The target is a polyketide cyclase from Bacteroidales, possibly a single domain of it: MDKQIKSTICATLNCNIQTVWKVVTSLNDYSWRSDIVSISFSDKRHFTERNSDDIITHFIVRVFEPYSQYSFDLDNKNLYGTWTGYFKQVDTKTEIKFIEMISVKKWWLYPFAKWYLKKQQKQYVSDLQRKCERYE

The starting nanobody, numbered sequentially rather than by an antibody scheme: QVQLQESGGGLVQAGGSLRLSCAASGTTSIIDVMGWYRQAPGKERELVAGIPSDGSTIYADSVKSRFTISRDNAKNTVYLQMNSLKPEDTAVYYCAAIIFRGGPRIYWGQGTQVTVSS

The predicted pose of the binder on its target:
Amino acid sequence: MDKQIKSTICATLNCNIQTVWKVVTSLNDYSWRSDIVSISFSDKRHFTERNSDDIITHFIVRVFEPYSQYSFDLDNKNLYGTWTGYFKQVDTKTEIKFIEMISVKKWWLYPFAKWYLKKQQKQYVSDLQRKCERYE
Amino acid sequence: QVQLQESGGGLVQAGGSLRLSCAASGTTSIIDVMGWYRQAPGKERELVAGIPSDGSTIYADSVKSRFTISRDNAKNTVYLQMNSLKPEDTAVYYCAAIIFRGGPRIYWGQGTQVTVSS
């Protein structure tokens, strides 16, 4: 029924790992994200994102290892799966590796799902890089 | 809001060629993927070929090397060159536009009949 797609993005950010971790894991400061309108949460393990077209994605945090690994399940009307982020300090910079393992709920989307995920990952990393440049 | 107009279908003998065109209107948004799906009698609609805005191409295995998809982003138009047609290619061909902004949405054309006789 739902086929799974893996998409991975790697980047080096011009921020120390404490800053990158704070930016990525913050539920209160999401102004740097170009793809969402708001985040609502009841606790640090369960939160939701709303995008500009009122699509709500539900998240459940599975791994929270500061400055090392952050992972969560995600689910919305179009797809569900897992997001995993790995973080490593290298000199004054941070290397990241973000992995999504996604099952697509819409049959017509499946042939393009990897392209869609890559586009979303690139936007996320671009926003993150921009945020990091403001911190230097 | 997106309107899709297909053209180029018809009757052709096996081994022949057809070229389908589809123009999109009614949007100023970038169309992320344009493509062609088809539906034969008694079967489910299936992807034939798709072309994301970056020009990469995706083909169903059954049409690889025989069909070529292309797009003109300035005209919001997608083309499907169909060569070496087989009777099993007989179907209604639907133009499709997929927009990812605000969550994936698909818009369909009304379809154009392609009939391949033996």

All structures and outcomes below are a model's predictions, plausible but not verified by measurement.

## Variant 1: R105N, I106V

Problem. In the binder's CDR3, R105 only grazes target W108, while I106 rests against it. What does shortening both do?

Solution. The variant is predicted to bind better and becomes the working design. N105 hydrogen-bonds to target N78 and W108 and contacts L109, while V106 still meets W108. Binder F100 leaves target W115, gaining F112, A113 and a backbone hydrogen bond to N78. The short amide probably helps seat the loop, though neither edit is tested alone.

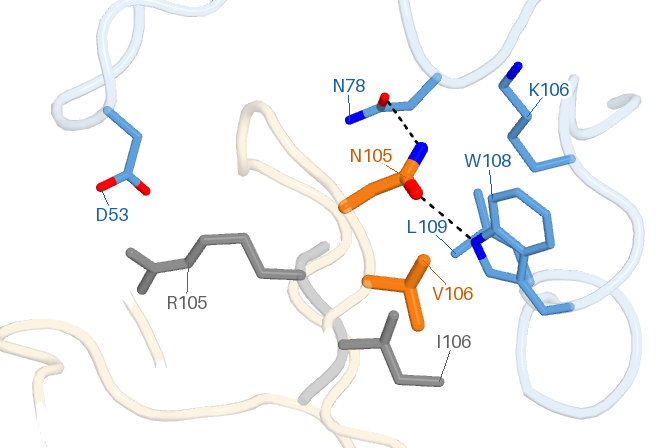
R105N and I106V near target N78, W108 and L109, with old side chains gray, new ones orange and target residues blue. Throughout, dashed lines are the polar contacts of just the one model drawn; the text counts only contacts that most of the models share.

## Variant 2: F100I, G102D

Problem. In CDR3, F100 lies against target L109, F112, A113 and Y116, and both edited residues bond to target N78 through their backbones. How do isoleucine and aspartate compare?

Solution. Predicted binding is far weaker, and the working design stays. I100 reaches only target D53 and Y116. D102 forms a salt bridge with target K77, but both backbone bonds disappear. The bridge apparently cannot replace the ring's packing and glycine's flexibility.

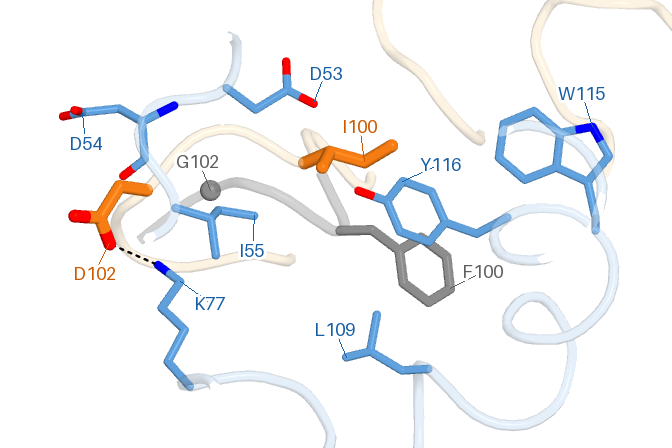
F100I and G102D near target D53, K77 and Y116.

## Variant 3: D32M, N105F

Problem. D32 in CDR1 touches target W115 and forms a salt bridge with K119, and N105 bonds to target N78 and W108. What happens if both become hydrophobic?

Solution. The result is a large predicted loss, so neither edit is kept. The binder moves, M32 touches target W115 and K119 without a salt bridge, and F105 merely brushes W108. Both sites seem to need polar partners.

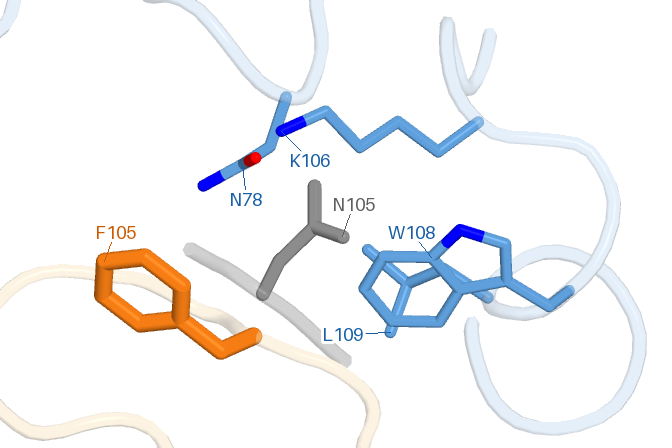
N105F near target N78, W108 and L109.

## Variant 4: S29D, F100N

Problem. S29 in CDR1 lightly touches target D53, while F100 sits among the target's hydrophobic side chains. What follows from an acid at 29 and an amide at 100?

Solution. This variant scores below the working design and is dropped. D29 finds no lasting partner, N100 only skims target D53, and binder N105 loses its hydrogen bonds. A small polar residue probably cannot fill the ring's place.

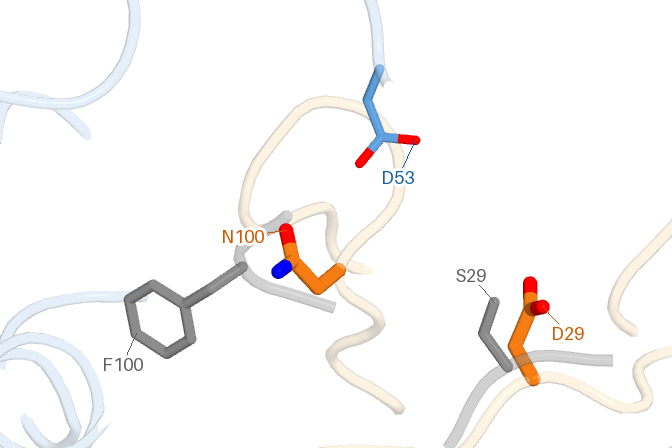
S29D and F100N near target D53, with the old binder overlaid on the new pose.

## Variant 5: D32E, S53N

Problem. D32 meets target W115 and K119, and binder S53 in CDR2 grazes W115. Does slightly enlarging each matter?

Solution. The variant is expected to be a much weaker binder and is discarded. E32 keeps the salt bridge but leaves target W115, which N53 still only grazes. Binder N105 loses its hold on target W108 and L109. Length may matter at 32, although these contacts hardly explain so large a loss.

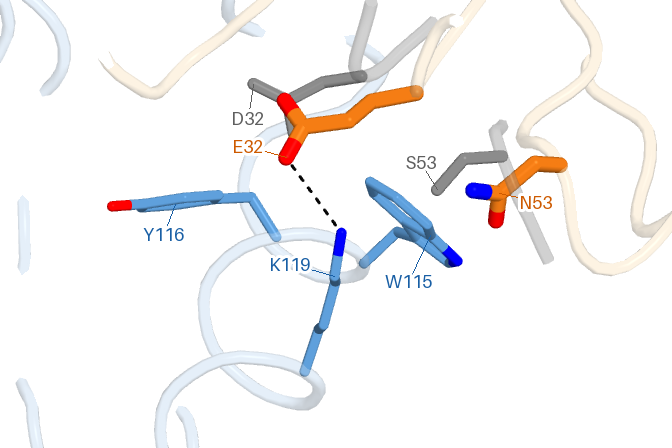
D32E and S53N near target W115, Y116 and K119.

## Variant 6: D54E, F100L

Problem. Binder D54 in CDR2 hydrogen-bonds to target W115, and F100 spans target L109, F112, A113 and Y116. What do a longer acid and a leucine do?

Solution. They bring a large predicted loss and are not retained. The binder settles differently, with E54 only brushing target W115 and K119, and L100 against W115 and Y116. Binder N105 loses its hydrogen bonds. Hydrophobicity alone seems insufficient at 100.

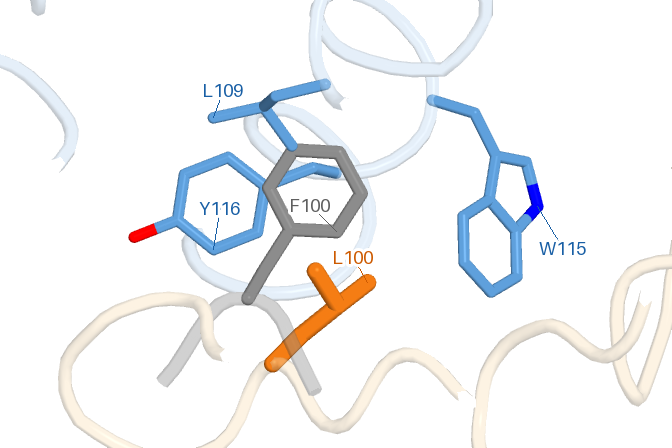
F100L near target L109, W115 and Y116, with the old binder overlaid on the new pose.

## Variant 7: D32E, P52V

Problem. D32 and the CDR2 residue P52 both lie against target W115, with D32 also pairing with K119. How do glutamate and valine fare?

Solution. The variant scores far below the working design, which stands. Both new residues preserve those contacts, yet the binder is displaced. Binder D54 leaves target W115, and F100 loses its bond to target N78. Extra length at 32 or the loss of proline's rigidity could be responsible.

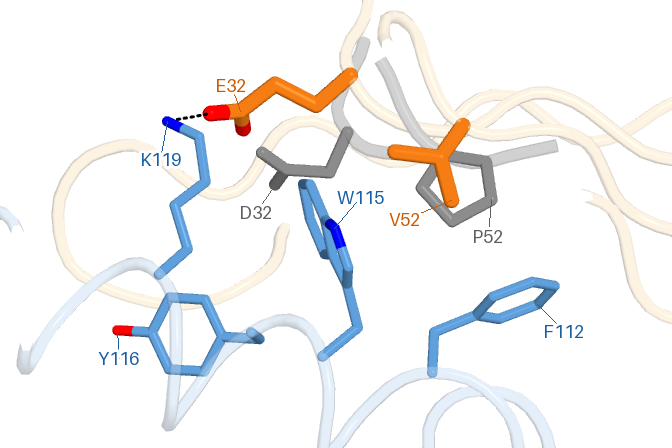
D32E and P52V near target F112, W115 and K119.

## Variant 8: F100L, V106F

Problem. F100 contacts target L109, F112, A113 and Y116, while V106 touches target W108. What if CDR3 carries its phenylalanine at 106 instead?

Solution. The variant is predicted to bind much worse and is set aside. F106 reaches target W108 and L109, but the binder repositions, L100 again lies against W115 and Y116, and binder N105 loses its hydrogen bonds. A ring at 106 apparently cannot substitute for one at 100.

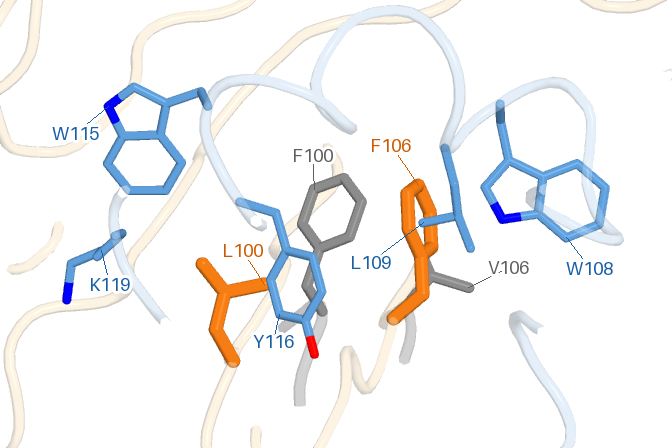
F100L and V106F near target W108, L109, W115 and Y116, with the old binder overlaid on the new pose.

## Variant 9: R101E, N105H

Problem. R101 in CDR3 bonds to the backbone of target D35 and contacts N51 and Y116, while N105 bonds to target N78 and W108. What do a charge reversal and a histidine do?

Solution. Predicted binding is much weaker, so both edits are dropped. In an altered orientation, E101 grazes target D53 and H105 grazes W108. Histidine seems unable to reproduce the amide's bonds, and target D35 and D53 may repel glutamate.

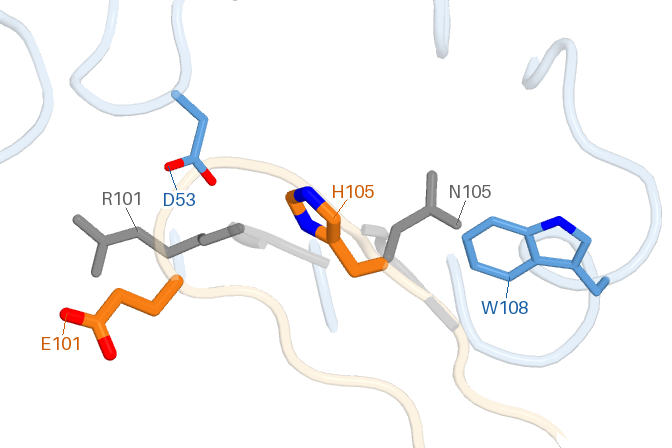
R101E and N105H near target D53 and W108, with the old binder overlaid on the new pose.

## Variant 10: S29K, N105F

Problem. S29 brushes target D53, and N105 links target N78, W108 and L109. How does a lysine near that acid combine with a ring at 105?

Solution. A large predicted loss leaves the working design unchanged. K29 makes no stable contact, F105 scarcely meets target W108, and binder F100 loses target N78, F112 and A113. With 29 so peripheral, N105F is the likelier cause.

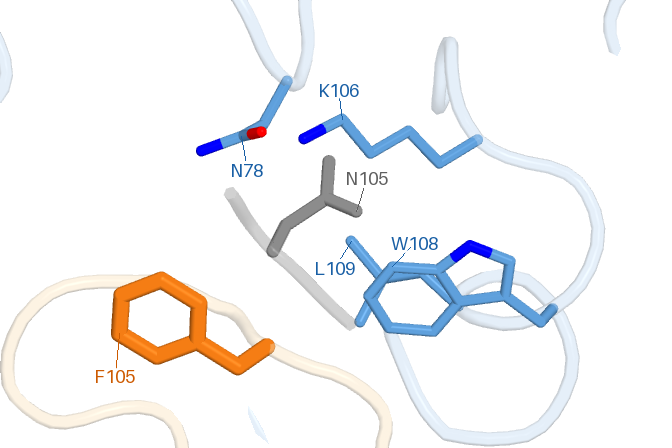
N105F beside target N78, W108 and L109.

## Variant 11: R101G, N105R

Problem. R101 touches target D35, N51 and Y116, and N105 bonds to target N78 and W108. What if CDR3 has its arginine at 105 and a glycine at 101?

Solution. The variant is expected to be a weaker binder and is not kept. G101 bonds to target N51 through its backbone, and R105 turns toward I55 and forms a salt bridge with D53. Binder F100 loses target N78 and L109, suggesting that N105 also supports its neighbors' placement.

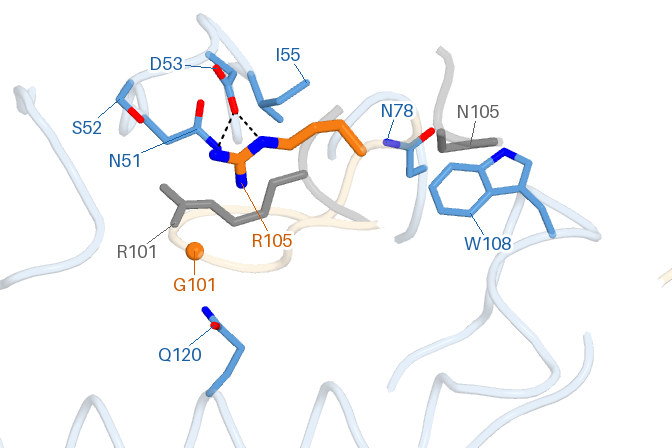
R101G and N105R near target N51, D53, I55 and N78.

## Variant 12: D32Q, I99V

Problem. D32 pairs with target K119 and touches W115, whereas I99 in CDR3 has no regular partner. What comes of neutralizing one and trimming the other?

Solution. The variant scores well below the working design and is discarded. Q32 only skims target W115 and K119, V99 remains uninvolved, and binder F100 loses target F112 and A113. The missing salt bridge is a likely contributor, though I99 could help shape the loop.

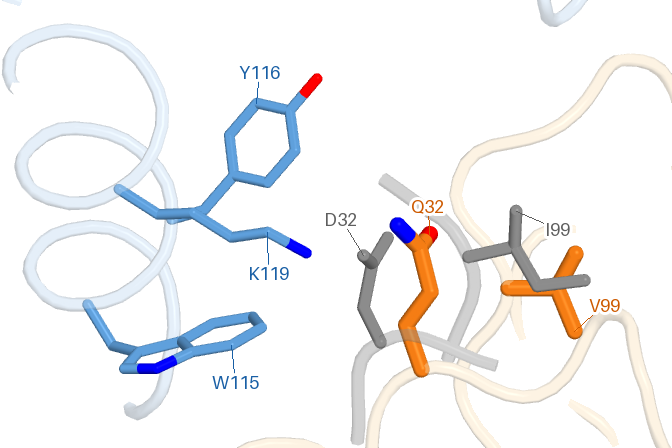
D32Q and I99V with target W115, Y116 and K119.

## Variant 13: I30S, R101A

Problem. I30 in CDR1 makes no steady contact, while R101 touches target D35, N51 and Y116. What does shrinking both do?

Solution. It gives a predicted gain, and this becomes the working design. S30 stays clear of the target, and A101 forms a backbone hydrogen bond to target N51. Arginine's contacts are evidently dispensable. Removing it may let the backbone settle, but I30S could also contribute.

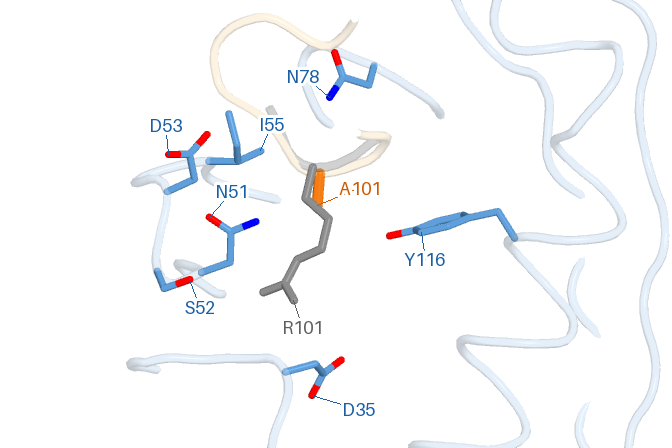
R101A near target D35, N51 and Y116.

## Variant 14: F100I, G102D

Problem. With A101 in place, F100 retains its contacts, and G102 lightly touches target D53, I55 and N78. How does this pair of edits fare now?

Solution. Predicted binding is again far weaker, and the pair is dropped. I100 contacts only target Y116, and D102 has no lasting partner. Binder D32 loses its salt bridge and A101 its backbone bond, so the disturbance seems to spread beyond the edited sites.

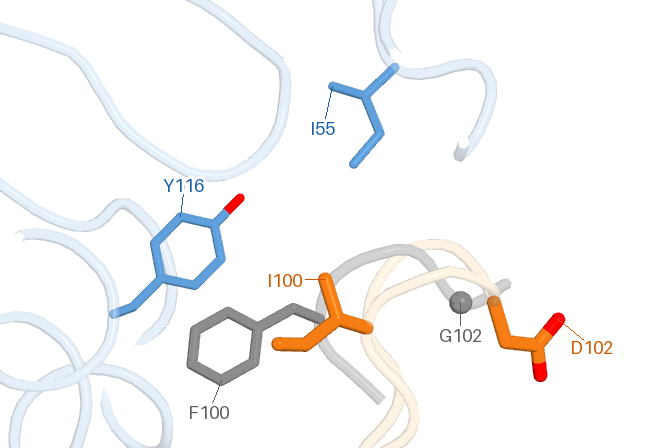
F100I and G102D near target I55 and Y116, with the old binder overlaid on the new pose.

## Variant 15: S56A, A101L

Problem. S56 in CDR2 grazes target W115, and A101 bonds to target N51 through its backbone. What does more hydrophobic character do here?

Solution. Predicted binding is essentially unchanged, so the working design remains. A56 loses touch with the target, while L101 keeps the backbone bond and adds target L79 and Y116. Position 101 seems to have room for leucine, with no clear benefit in this pairing.

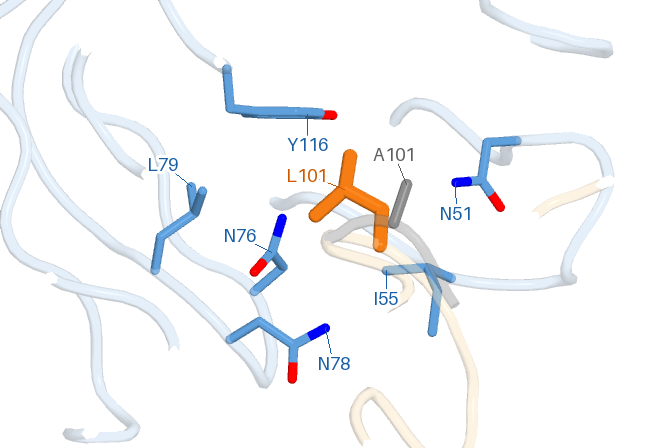
A101L near target N51, L79 and Y116.

## Variant 16: I98D, F100Y

Problem. I98 in CDR3 rests against target F112, which F100 also contacts. What happens when they gain a charge and a hydroxyl, respectively?

Solution. The variant scores far below the working design and is set aside. The model cannot place it reliably, so its contacts are unknown. Burying aspartate on a hydrophobic surface is probably costly, and tyrosine cannot be judged separately.

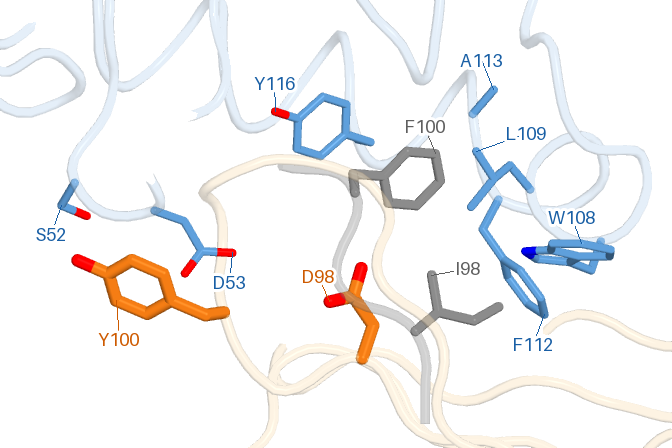
I98D and F100Y near target L109, F112 and Y116, with the variant overlaid on the earlier design's pose.

## Variant 17: G50F, N105Q

Problem. G50 in CDR2 just reaches target F112, and N105 bonds to target N78 and W108. What do a ring and a longer amide bring?

Solution. The outcome is a large predicted loss, with no dependable binding geometry, and neither edit is kept. Phenylalanine may crowd target F112, or glutamine may overshoot its partners, but there are no contacts to confirm either idea.

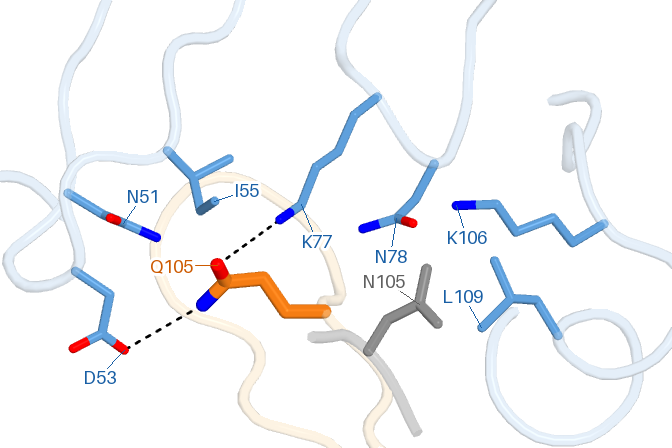
N105Q near target K77, N78 and L109.

## Variant 18: D54G, I98L

Problem. Binder D54 hydrogen-bonds to target W115, and I98 touches target F112. What follows from removing the first side chain and rebranching the second?

Solution. The variant is predicted to bind better and becomes the working design. G54 only grazes target W115, but L98 contacts W108 and L109 as well as F112. Leucine's shape probably suits this patch, although glycine may also relax CDR2.

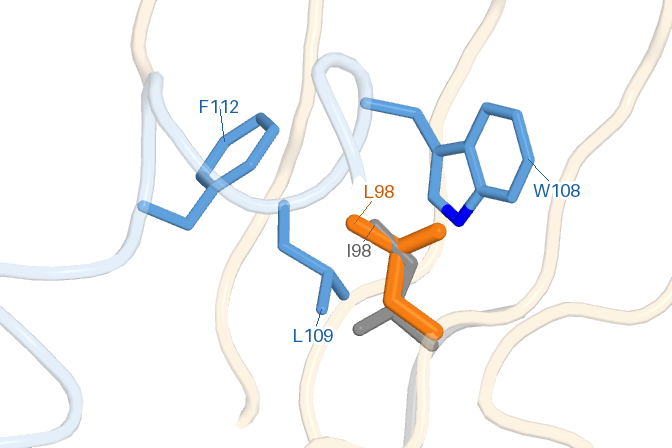
I98L beside target W108, L109 and F112.

## What the predictions favor

The best design is variant 18, carrying I30S, D54G, I98L, R101A, R105N and I106V. It has a confidently modelled interface and is expected to be a much stronger binder than the start.

Its sequence: QVQLQESGGGLVQAGGSLRLSCAASGTTSSIDVMGWYRQAPGKERELVAGIPSGGSTIYADSVKSRFTISRDNAKNTVYLQMNSLKPEDTAVYYCAALIFAGGPNVYWGQGTQVTVSS

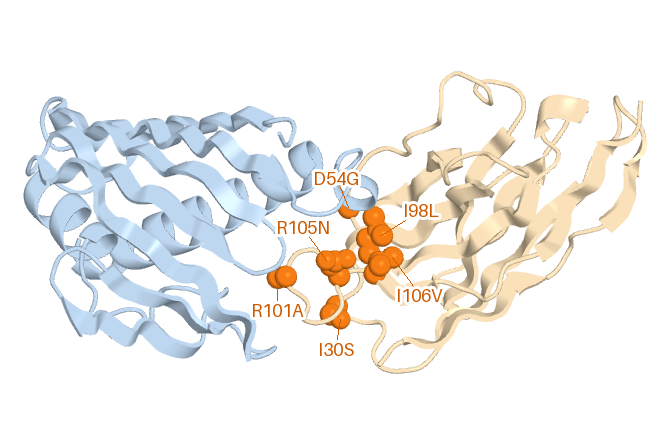
The final complex, with the target pale blue, the binder pale orange and side chains that differ from the start as orange spheres.

The predictions favor hydrophobic coverage of the target's largely helical stretch from W107 to Y116. In CDR3, that means phenylalanine at 100, leucine at 98 and a compact residue such as valine at 106. Binder V33, P52 and I58 cover target F112 and W115, while framework Y37, R45, L47 and W108 meet target W107, W108, P111 and F112. Of these supporting positions, only 52 is varied.

Around that patch, the model prefers short, well-placed polar groups: binder N105 for target N78 and W108, and binder D32 for target K119. Binder residues 100 to 103 add backbone bonds to target N51, K77 and N78, with alanine or leucine acceptable at 101 and glycine retained at 102. The side chain of binder D54 appears dispensable.

Every variant replacing F100, N105 or D32 scores below its working design, so these are best preserved. Acids at 98, 101 or 102 and bulk at 50 also look unfavorable, though all edits come in pairs and individual blame remains an inference.